# Design review: a minibinder against a Branchiibius polyketide cyclase

The target is a polyketide cyclase from Branchiibius.

Target sequence: MTSVTVRAHSTADPGRLWRAASEFARHSAYFPFTKVTVTSGAGDQVGDTIVGTTRIGPVTLADPMTITTYDAPQAYAVRKTGSVLTGEVHVQVHPHGDGSQVVWTADVVPAWRWARIAGPVNTLISRAVYQHAVSAMARTAESLDG

Starting binder sequence: SLDELIDALLPVFFELRARLRAAPSPEDRIDFGGVAYMLAQLYILKGIYEIEERARERGEEPDFSEFN

Folding the sequences together gives this model.
């Protein structure tokens, strides 16, 4: 399983970056064409469930996941629970310079039998998408009320 | 290019969708999910680039919340 790590610096304090990264409904603004919804609980406890749904023309993808770690205001992890994707995403927020940094580590692959052949292309595309998302988190944190 | 990858995968997506509509198949369902995932990622990345290009053409900062 290939791990992808991306990170972004924010001028916001760690608390605001944590809110931007951990309030899962905000993820809809970080991933184009995708709506992220907490489907059980408030999205802040182990066992709570979240769904990301991507809709683009004829393509629809549901990406359900369960929180496996929730160590506010520093870290969370989610495990993919659907039939399309497997693996986990780990997110960490910490002080960095005069502000903060978010670190996003994804050990996620399609449950696709020839995903190994497509692996390098998938890694490059995913890195770009995840880098965009964490950069958006960092910018969003800078605009949140402290 | 992203367009070339999308153009290569779209026919595969539609073929698998047609096969699944005609008959259930666990293998085809897995393949369909994988192709759908790759297309979704490609379209997401293309959308990101288009928003960044539009913002640059206007001398503005990109606003990715526009997707939602």
């Amino acid at each position: 399983m290939t791990s992808v790590t991306v990170r972004a610096h924010s001028t916001a304090d760690p608390g605001r970056l944590w809110r931007a990264a951990s309030e899962f409904a905000r993820h809809s603004a970080y991933f184009p064409f995708t709506k992220v919804t907490v489907t059980s609980g408030a999205g802040d406890q182990v066992g709570d469930t979240i769904v990301g749904t991507t809709r683009i023309g004829p393509v629809t993808l549901a990406d359900p996941m369960t929180i496996t770690t929730y160590d506010a205001p520093q870290a969370y992890a989610v495990r993919k629970t659907g039939s399309v994707l497997t693996g986990e995403v780990h997110v960490q927020v910490h002080p960095h310079g005069d502000g903060s940094q978010v670190v996003w580590t994804a050990d996620v692959v399609p449950a696709w039998r020839w995903a190994r052949i497509a692996g390098p292309v998938n890694t490059l595309i995913s890195r770009a998408v995840y880098q965009h998302a964490v950069s958006a988190m960092a910018r969003t944190a800078e605009s949140l009320d402290g | 290019s992203l367009d070339e990858l999308i153009d290569a995968l779209l026919p595969v997506f539609f073929e698998l969708r047609a096969r699944l509509r005609a008959a259930p198949s666990p293998e085809d369902r897995i393949d369909f999910g994988g192709v759908a995932y790759m297309l979704a990622q490609l379209y997401i990345l293309k959308g990101i680039y288009e928003i960044e290009e539009r913002a640059r053409e206007r001398g503005e900062e990109p606003d990715f919340s526009e997707f939602n």

All structures and outcomes here come from computational prediction, and none has been measured in an experiment.

## Binder helix 2 and the C-terminal loop

Trial 1 substitutes I to V at position 51, in helix 2 of the binder, where the isoleucine makes no consistent contact with the target. The change is predicted to be neutral. Valine also stays clear of the target, so the missing methyl group probably matters little to the interface. The starting design remains the reference, meaning the best design so far, on which each trial is built and against which it is judged.

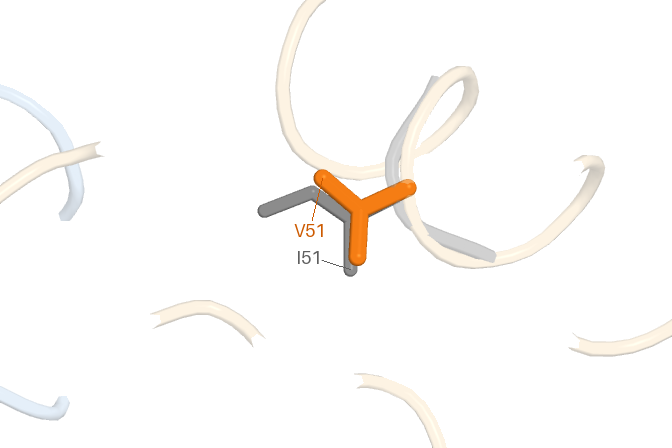
I to V at binder position 51, with the old side chain in gray and the new one in orange; target residues, blue in close-ups, are too distant to be drawn here. These views use one predicted model apiece and draw its polar contacts as dashes; the description keeps to bonds found in a majority of the models.

Trial 2 changes F to L at position 67, in the binder's C-terminal loop, where the phenylalanine rests against target P32 and F33. The result is a predicted gain, and L67 is carried forward. Leucine keeps both contacts and adds a main-chain hydrogen bond to the backbone of target F33, while binder I44 loses its contact with target T54. The smaller side chain may let the loop settle more closely against the target.

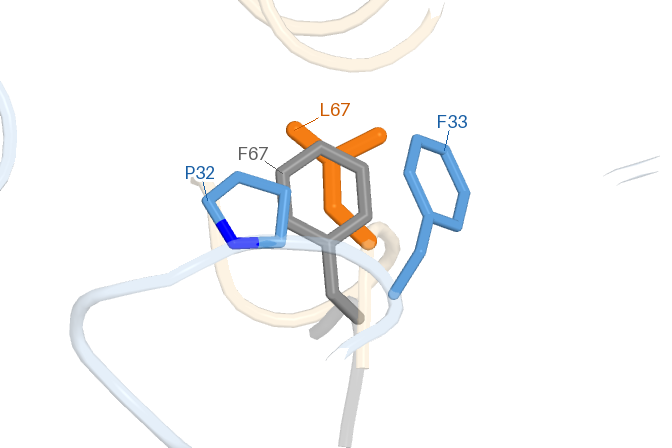
F to L at binder position 67, beside target P32 and F33.

Trial 3 substitutes L to Y at position 67, replacing the leucine that touches target P32 and F33 and bonds to the F33 backbone. This is predicted to be deleterious, so L67 stays. Tyrosine preserves all of those interactions, and binder I44 regains target T54, so the contacts do not explain the loss. With both phenylalanine and tyrosine behind leucine, an aromatic ring may simply fit this site less well.

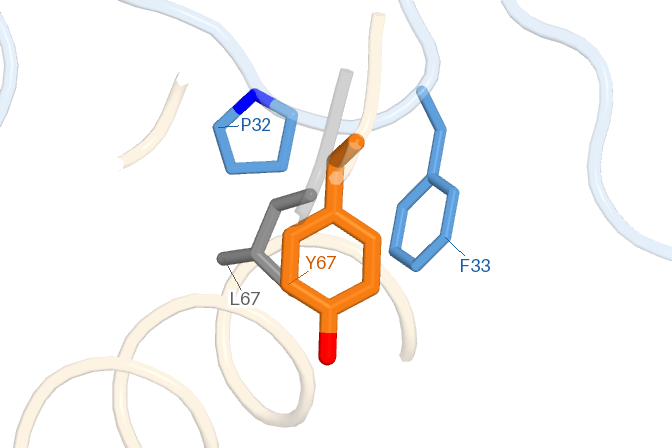
L to Y at binder position 67, with target P32 and F33.

## The face of helix 2, from target W112 to H132

Trial 4 makes the substitution I to A at position 30, where the binder's isoleucine leans on target W112. It is predicted to be tolerated, and the reference keeps I30. Alanine only grazes target A111 and W112, which suggests that the larger side chain contributes little through this contact.

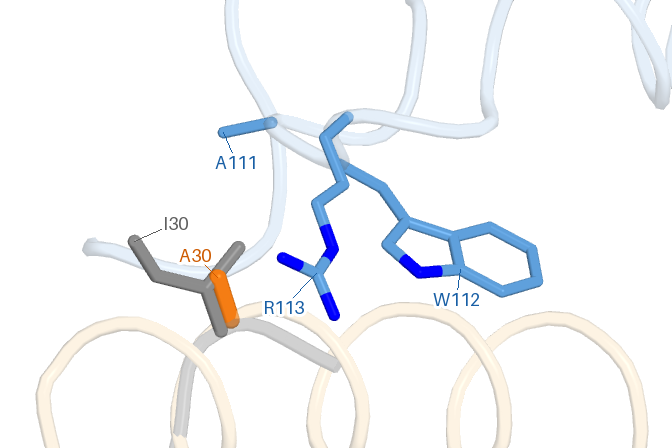
I to A at binder position 30, near target A111, W112 and R113.

Trial 5 changes A to L at position 40. The binder's alanine lies just within reach of T54, I56, V59 and L61 on the target's strands. The substitution is expected to hurt and is not kept. Leucine makes firm contact with all of these residues, which would ordinarily suit such a largely hydrophobic patch. One plausible reading is that space is limited, and the extra bulk disturbs how the helix sits.

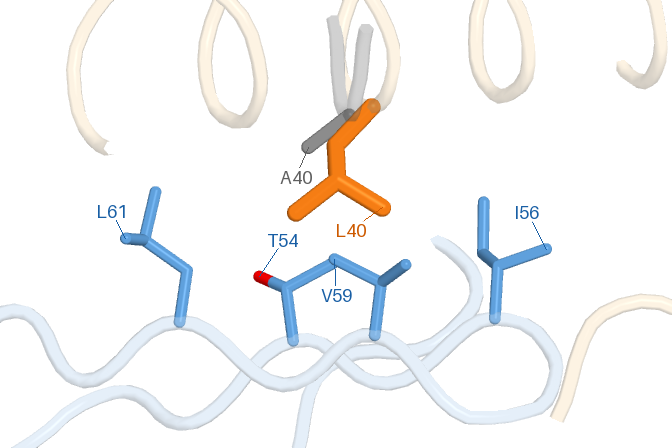
A to L at binder position 40, facing target T54, I56, V59 and L61.

Trial 6 substitutes I to H at position 48, where the binder's isoleucine touches both P32 and H132 of the target. A predicted loss follows, and I48 stays. Histidine finds no stable partner, and contacts shift along the helix. Binder L42, I44 and L45 lose target I125, V129 and A128 respectively, while binder Q41, Y43 and I44 pick up target I125, P58 and F33. The rigid, polar ring seems unable to fill the space that isoleucine occupies.

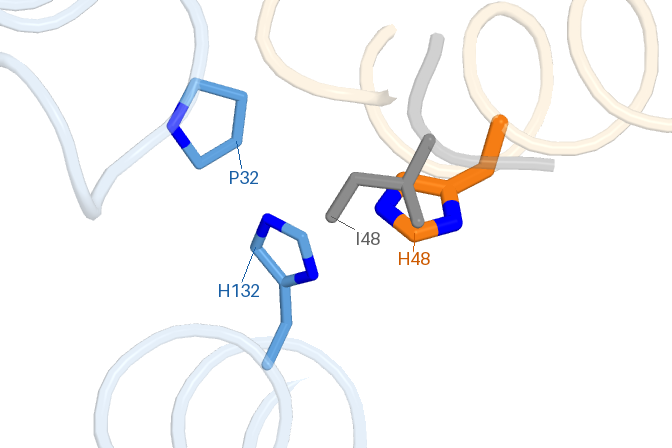
I to H at binder position 48, with target P32 and H132.

Trial 7 changes D to F at position 31. The binder's aspartate lies against target W112, hydrogen-bonds to it and forms a salt bridge with target R113. The change is predicted to be damaging, so D31 is retained. Phenylalanine still touches target W112 but makes neither polar interaction, and binder V35 loses its own contact with that tryptophan. Nonpolar contact alone apparently cannot replace the charge pairing and hydrogen bond.

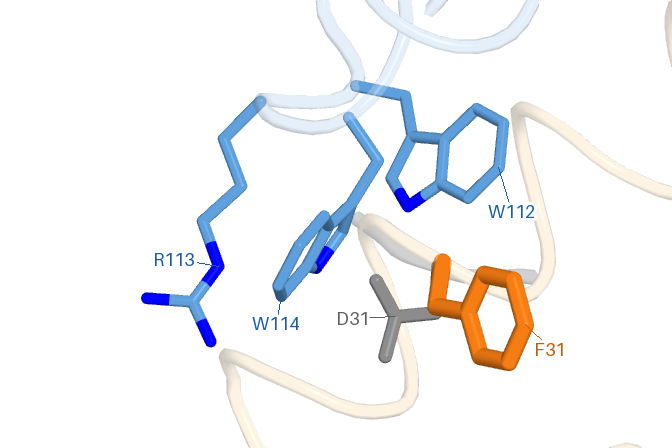
D to F at binder position 31, beside target W112, R113 and W114.

Trial 8 substitutes Q to G at position 41, where the reference's glutamine only brushes target I125, S126 and V129. The predicted effect is neutral, and Q41 remains. Glycine makes marginal contact with target I125 and V129. Elsewhere, binder M38 gains target A118 and binder Y43 gains target P58, while binder D31 loses its hold on target W112. These shifts may offset one another, and the glutamine side chain appears dispensable in this setting.

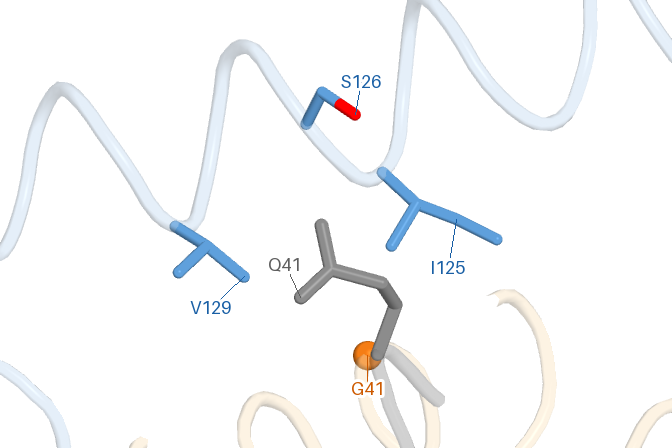
Q to G at binder position 41, opposite target I125, S126 and V129.

Trial 9 changes I to T at position 44, where the binder's isoleucine contacts target P32 and V129. This is predicted to be beneficial, and T44 joins L67 in the reference. Threonine holds the same contacts, and the only addition is a distant one between binder E27 and target R113, so the contacts offer no clear explanation. A smaller, partly polar side chain may be more comfortable near target T34 and the backbone of the adjoining loop.

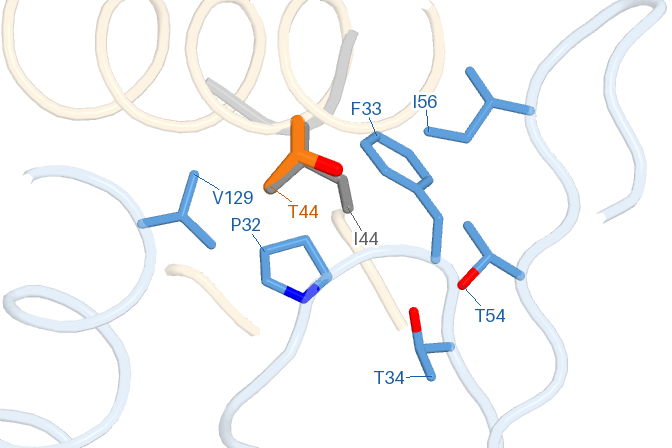
I to T at binder position 44, among target P32, F33, T34, T54, I56 and V129.

Trial 10 substitutes I to K at position 48, again replacing the isoleucine that spans target P32 and H132. The predicted loss is large, and the reference is unchanged. Lysine reaches H132 but not P32. Binder Y37 also loses its hydrogen bond to target S126, and binder F14 and E27 lose packing against target P58 and R113, although contacts form with target A29, A111 and I125. Giving up the proline and placing a charge in a partly nonpolar site probably both contribute.

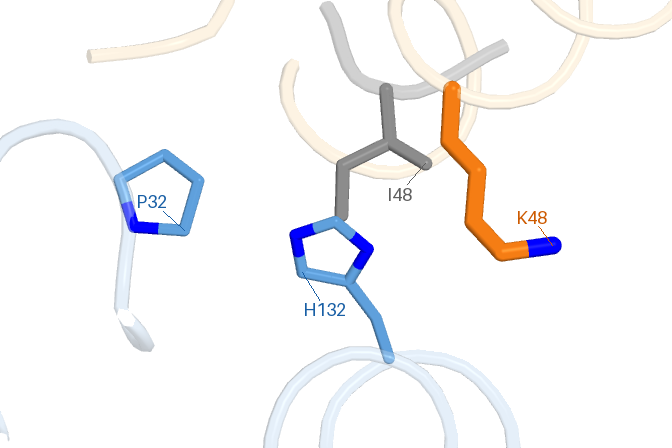
I to K at binder position 48, with target P32 and H132.

## The target loops around L85, P110 and W112

Trial 11 repeats I to A at position 30, now in a binder carrying T44, with the isoleucine still resting on target W112. The prediction is again neutral, and I30 is kept. As before, alanine is left at the fringe of target A111 and W112. Agreement across both backgrounds supports the view that this position is peripheral.

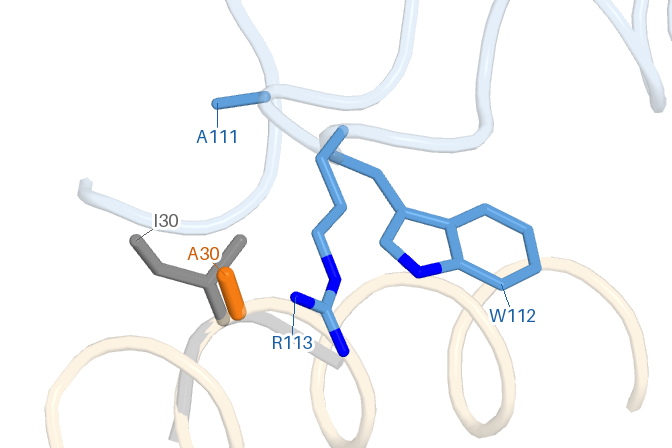
I to A at binder position 30, shown with target A111, W112 and R113.

Trial 12 changes Y to N at position 37. The binder's tyrosine nestles against target L61, L85 and P110 and hydrogen-bonds to target S126. The substitution is predicted to be tolerated but is not adopted. Asparagine retains only the L85 contact. Nearby, binder I30 gains target A111, and binder D31 trades its hydrogen bond to target W112 for one to the R113 backbone. Target R113 also loses packing with binder E27 and comes close to the like charge of binder R19. This rearrangement may compensate, or the tyrosine may matter less than its contacts suggest.

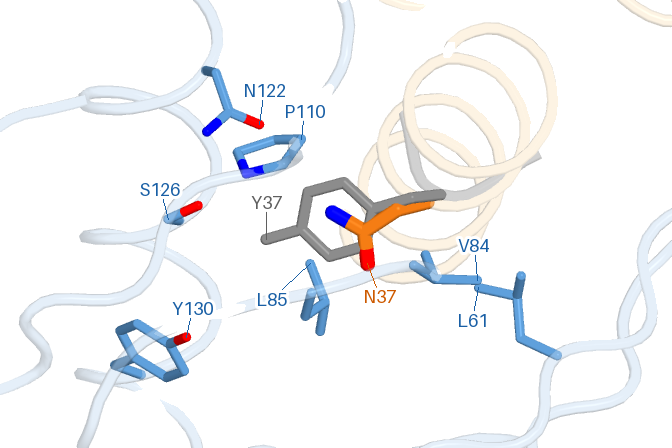
Y to N at binder position 37, with surrounding target residues including L61, L85, P110 and S126.

## Between the target's P32 loop and V129 helix

Trial 13 substitutes I to Q at position 48, where the isoleucine sits against target P32 and H132. No appreciable change is predicted, so I48 stays. Glutamine keeps both contacts, touches target V129 and hydrogen-bonds to its backbone. Binder Y49 and E52 engage target H132 and binder Y37 bonds to target N122, but binder L67 loses its backbone bond to target F33. Unlike histidine and lysine, glutamine preserves contact with target P32, which may be why it is tolerated.

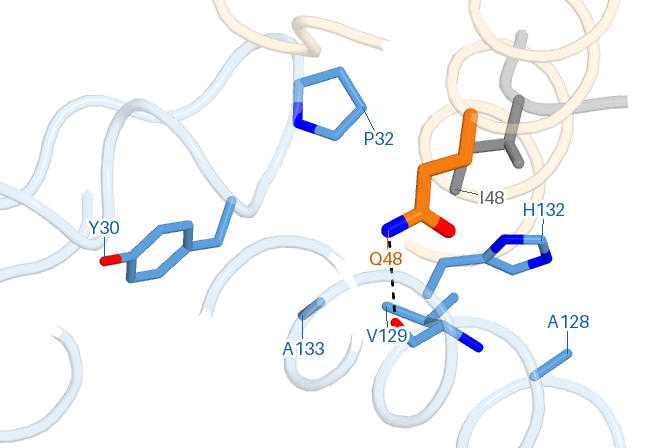
I to Q at binder position 48, with target residues including P32, A128, V129 and H132.

Trial 14 changes T to Q at position 44, where the threonine contacts target P32 and V129. This is predicted to be advantageous, and Q44 enters the reference. Glutamine keeps those contacts and adds hydrogen bonds to target T34 and the backbone of target P32, while binder Q41 settles against target S126. The longer side chain likely brings its amide, which can both donate and accept hydrogen bonds, to polar groups that threonine cannot reach.

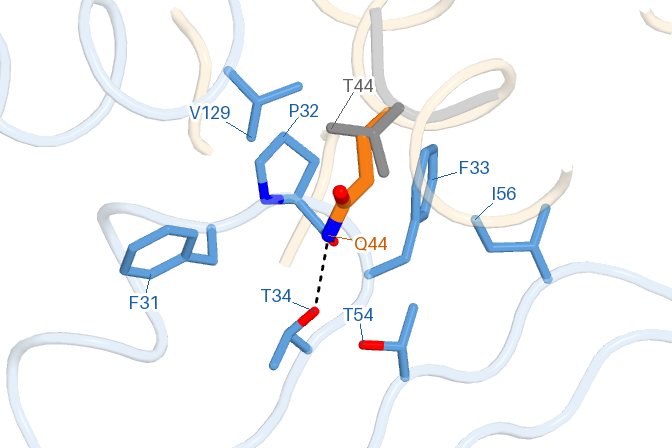
T to Q at binder position 44, with target residues including P32, F33, T34 and V129.

Trial 15 substitutes Q to W at position 44, replacing the glutamine that touches target P32 and V129 and bonds to T34 and the P32 backbone. It is predicted to be strongly deleterious, and Q44 stays. Tryptophan keeps the backbone bond and both contacts and adds target F33, but lacks the bond to T34. Binder L45 loses target A128 and V129, and binder Q41 loses target S126, while binder L10 and Y43 gain target P58. The bulky ring probably pushes helix 2 away from the target helix.

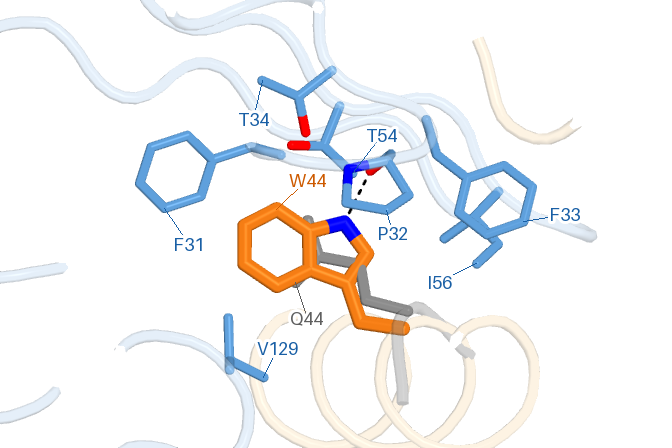
Q to W at binder position 44, among target residues including P32, F33, T34 and V129.

Trial 16 changes Q to E at position 44, starting from the same glutamine and its interactions with target P32, T34 and V129. The substitution is expected to hurt and is discarded. Glutamate touches only P32 and makes neither hydrogen bond. Because the side chains are nearly identical in shape, chemistry is the likely cause: a carboxylate cannot donate a hydrogen bond to a backbone carbonyl, and its charge is costly to bury.

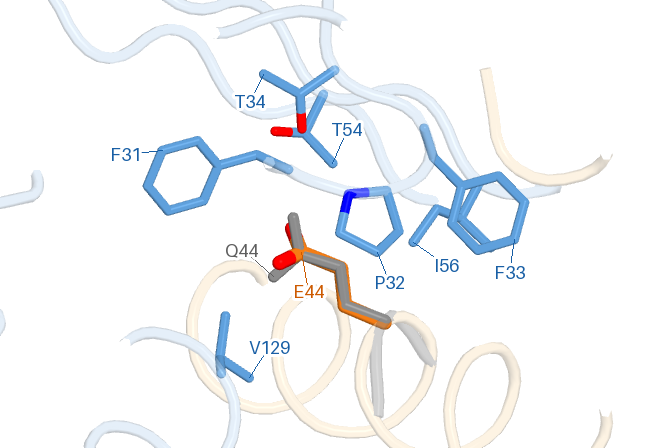
Q to E at binder position 44, near target residues including P32, T34 and V129.

## The binder's C-terminal loop at target H132, P32 and F33

Trial 17 substitutes F to Y at position 64, where the binder's ring lies against target H132. The outcome is predicted to be neutral, and F64 remains. Tyrosine makes the same contact, and its hydroxyl seems neither to find a partner nor to get in the way.

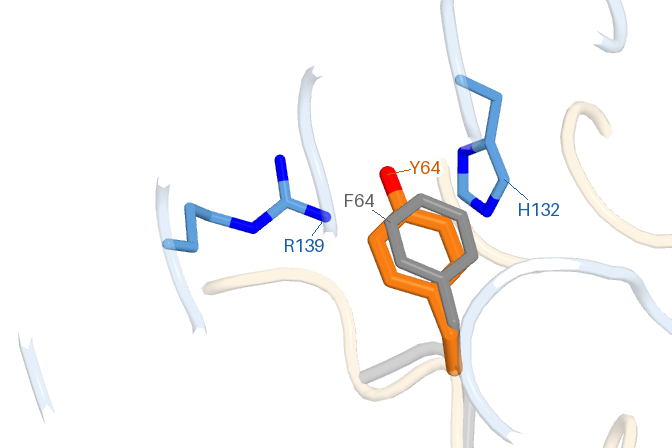
F to Y at binder position 64, with target H132 and R139.

Trial 18 changes L to F at position 67, restoring the starting residue in a binder that now has Q44. The leucine touches target P32 and F33 and shares a backbone hydrogen bond with F33. A large predicted loss results, so L67 is kept. Phenylalanine maintains the contacts but loses the bond, mirroring trial 2. That bond is unlikely to be the whole explanation, since tyrosine retains it in trial 3 and still falls behind leucine.

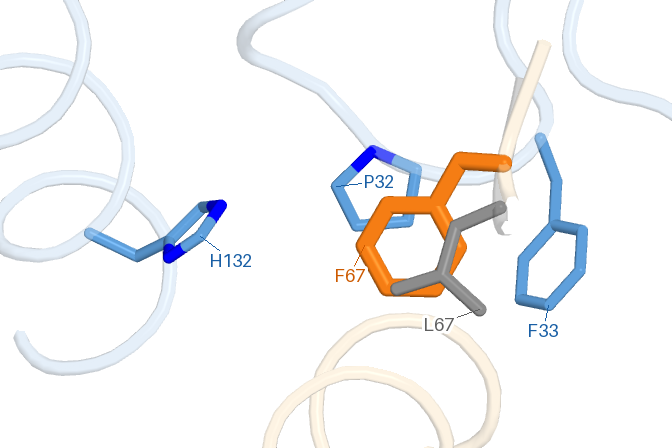
L to F at binder position 67, with target P32, F33 and H132.

Trial 19 substitutes L to R at position 67, where the leucine has those same contacts with target P32 and F33 and the backbone bond. The change is predicted to be severely damaging and is not kept. Arginine preserves these interactions, and the only contact lost is between binder Q44 and target P32, which hardly accounts for so large an effect. Taken with the aromatic variants, this suggests that the site prefers a compact aliphatic side chain.

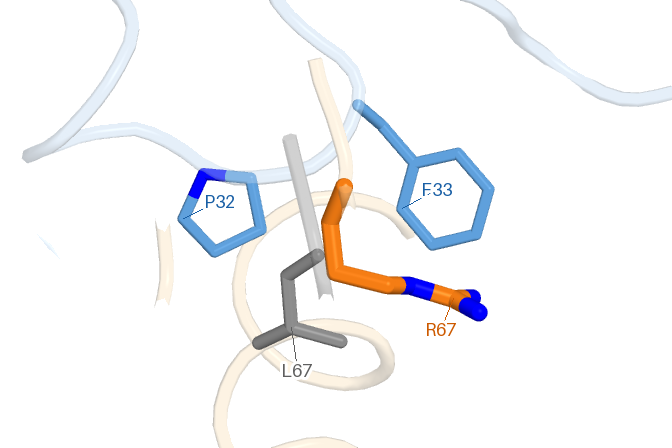
L to R at binder position 67, beside target P32 and F33.

## The interface as a whole

The best design overall is the one from trial 14. It differs from the start by F to L at position 67 and I to Q at position 44, the latter reached through threonine. Its predicted gain over the starting design is large, and its interface is modelled with confidence.

Final binder sequence: SLDELIDALLPVFFELRARLRAAPSPEDRIDFGGVAYMLAQLYQLKGIYEIEERARERGEEPDFSELN

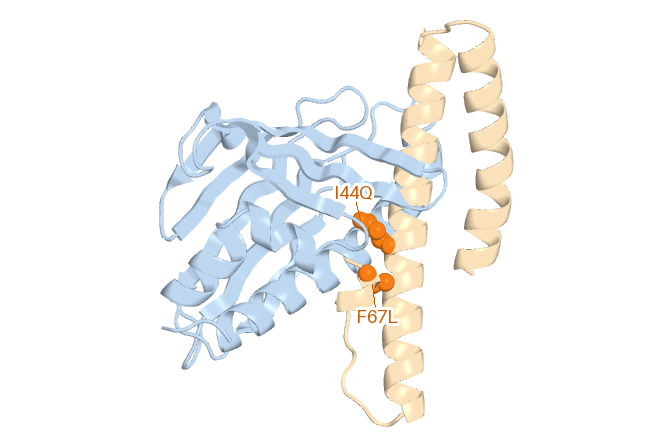
The final complex, with the target in pale blue, the binder in pale orange and the side chains that differ from the start as orange spheres.

The predictions favor a binder that fits closely around target P32, F33 and T34. At binder position 44 they prefer glutamine, whose neutral amide bonds to target T34 and the P32 backbone; isoleucine and threonine do less well, and glutamate and especially tryptophan are disfavored. At position 67 they prefer leucine over an aromatic ring or arginine. Position 48 appears to need a side chain that reaches both target P32 and H132, as isoleucine and glutamine do and histidine and lysine do not.

Elsewhere on helix 2, the predictions favor a small alanine over leucine at position 40, and aspartate over phenylalanine at position 31, opposite target W112 and R113. Binder positions 30, 37, 41, 51 and 64 each tolerate the single substitutions tried. Binder F13, F14, L39 and Y43 cover the target's I56, P58 and V59 patch, and binder L42 and L45 meet the target helix at I125, A128 and V129, but their importance is untested. Added contact alone is a poor guide on this target: the predictions favor avoiding large hydrophobic side chains at binder positions 40 and 44, and keeping the side chains around target P32 uncharged.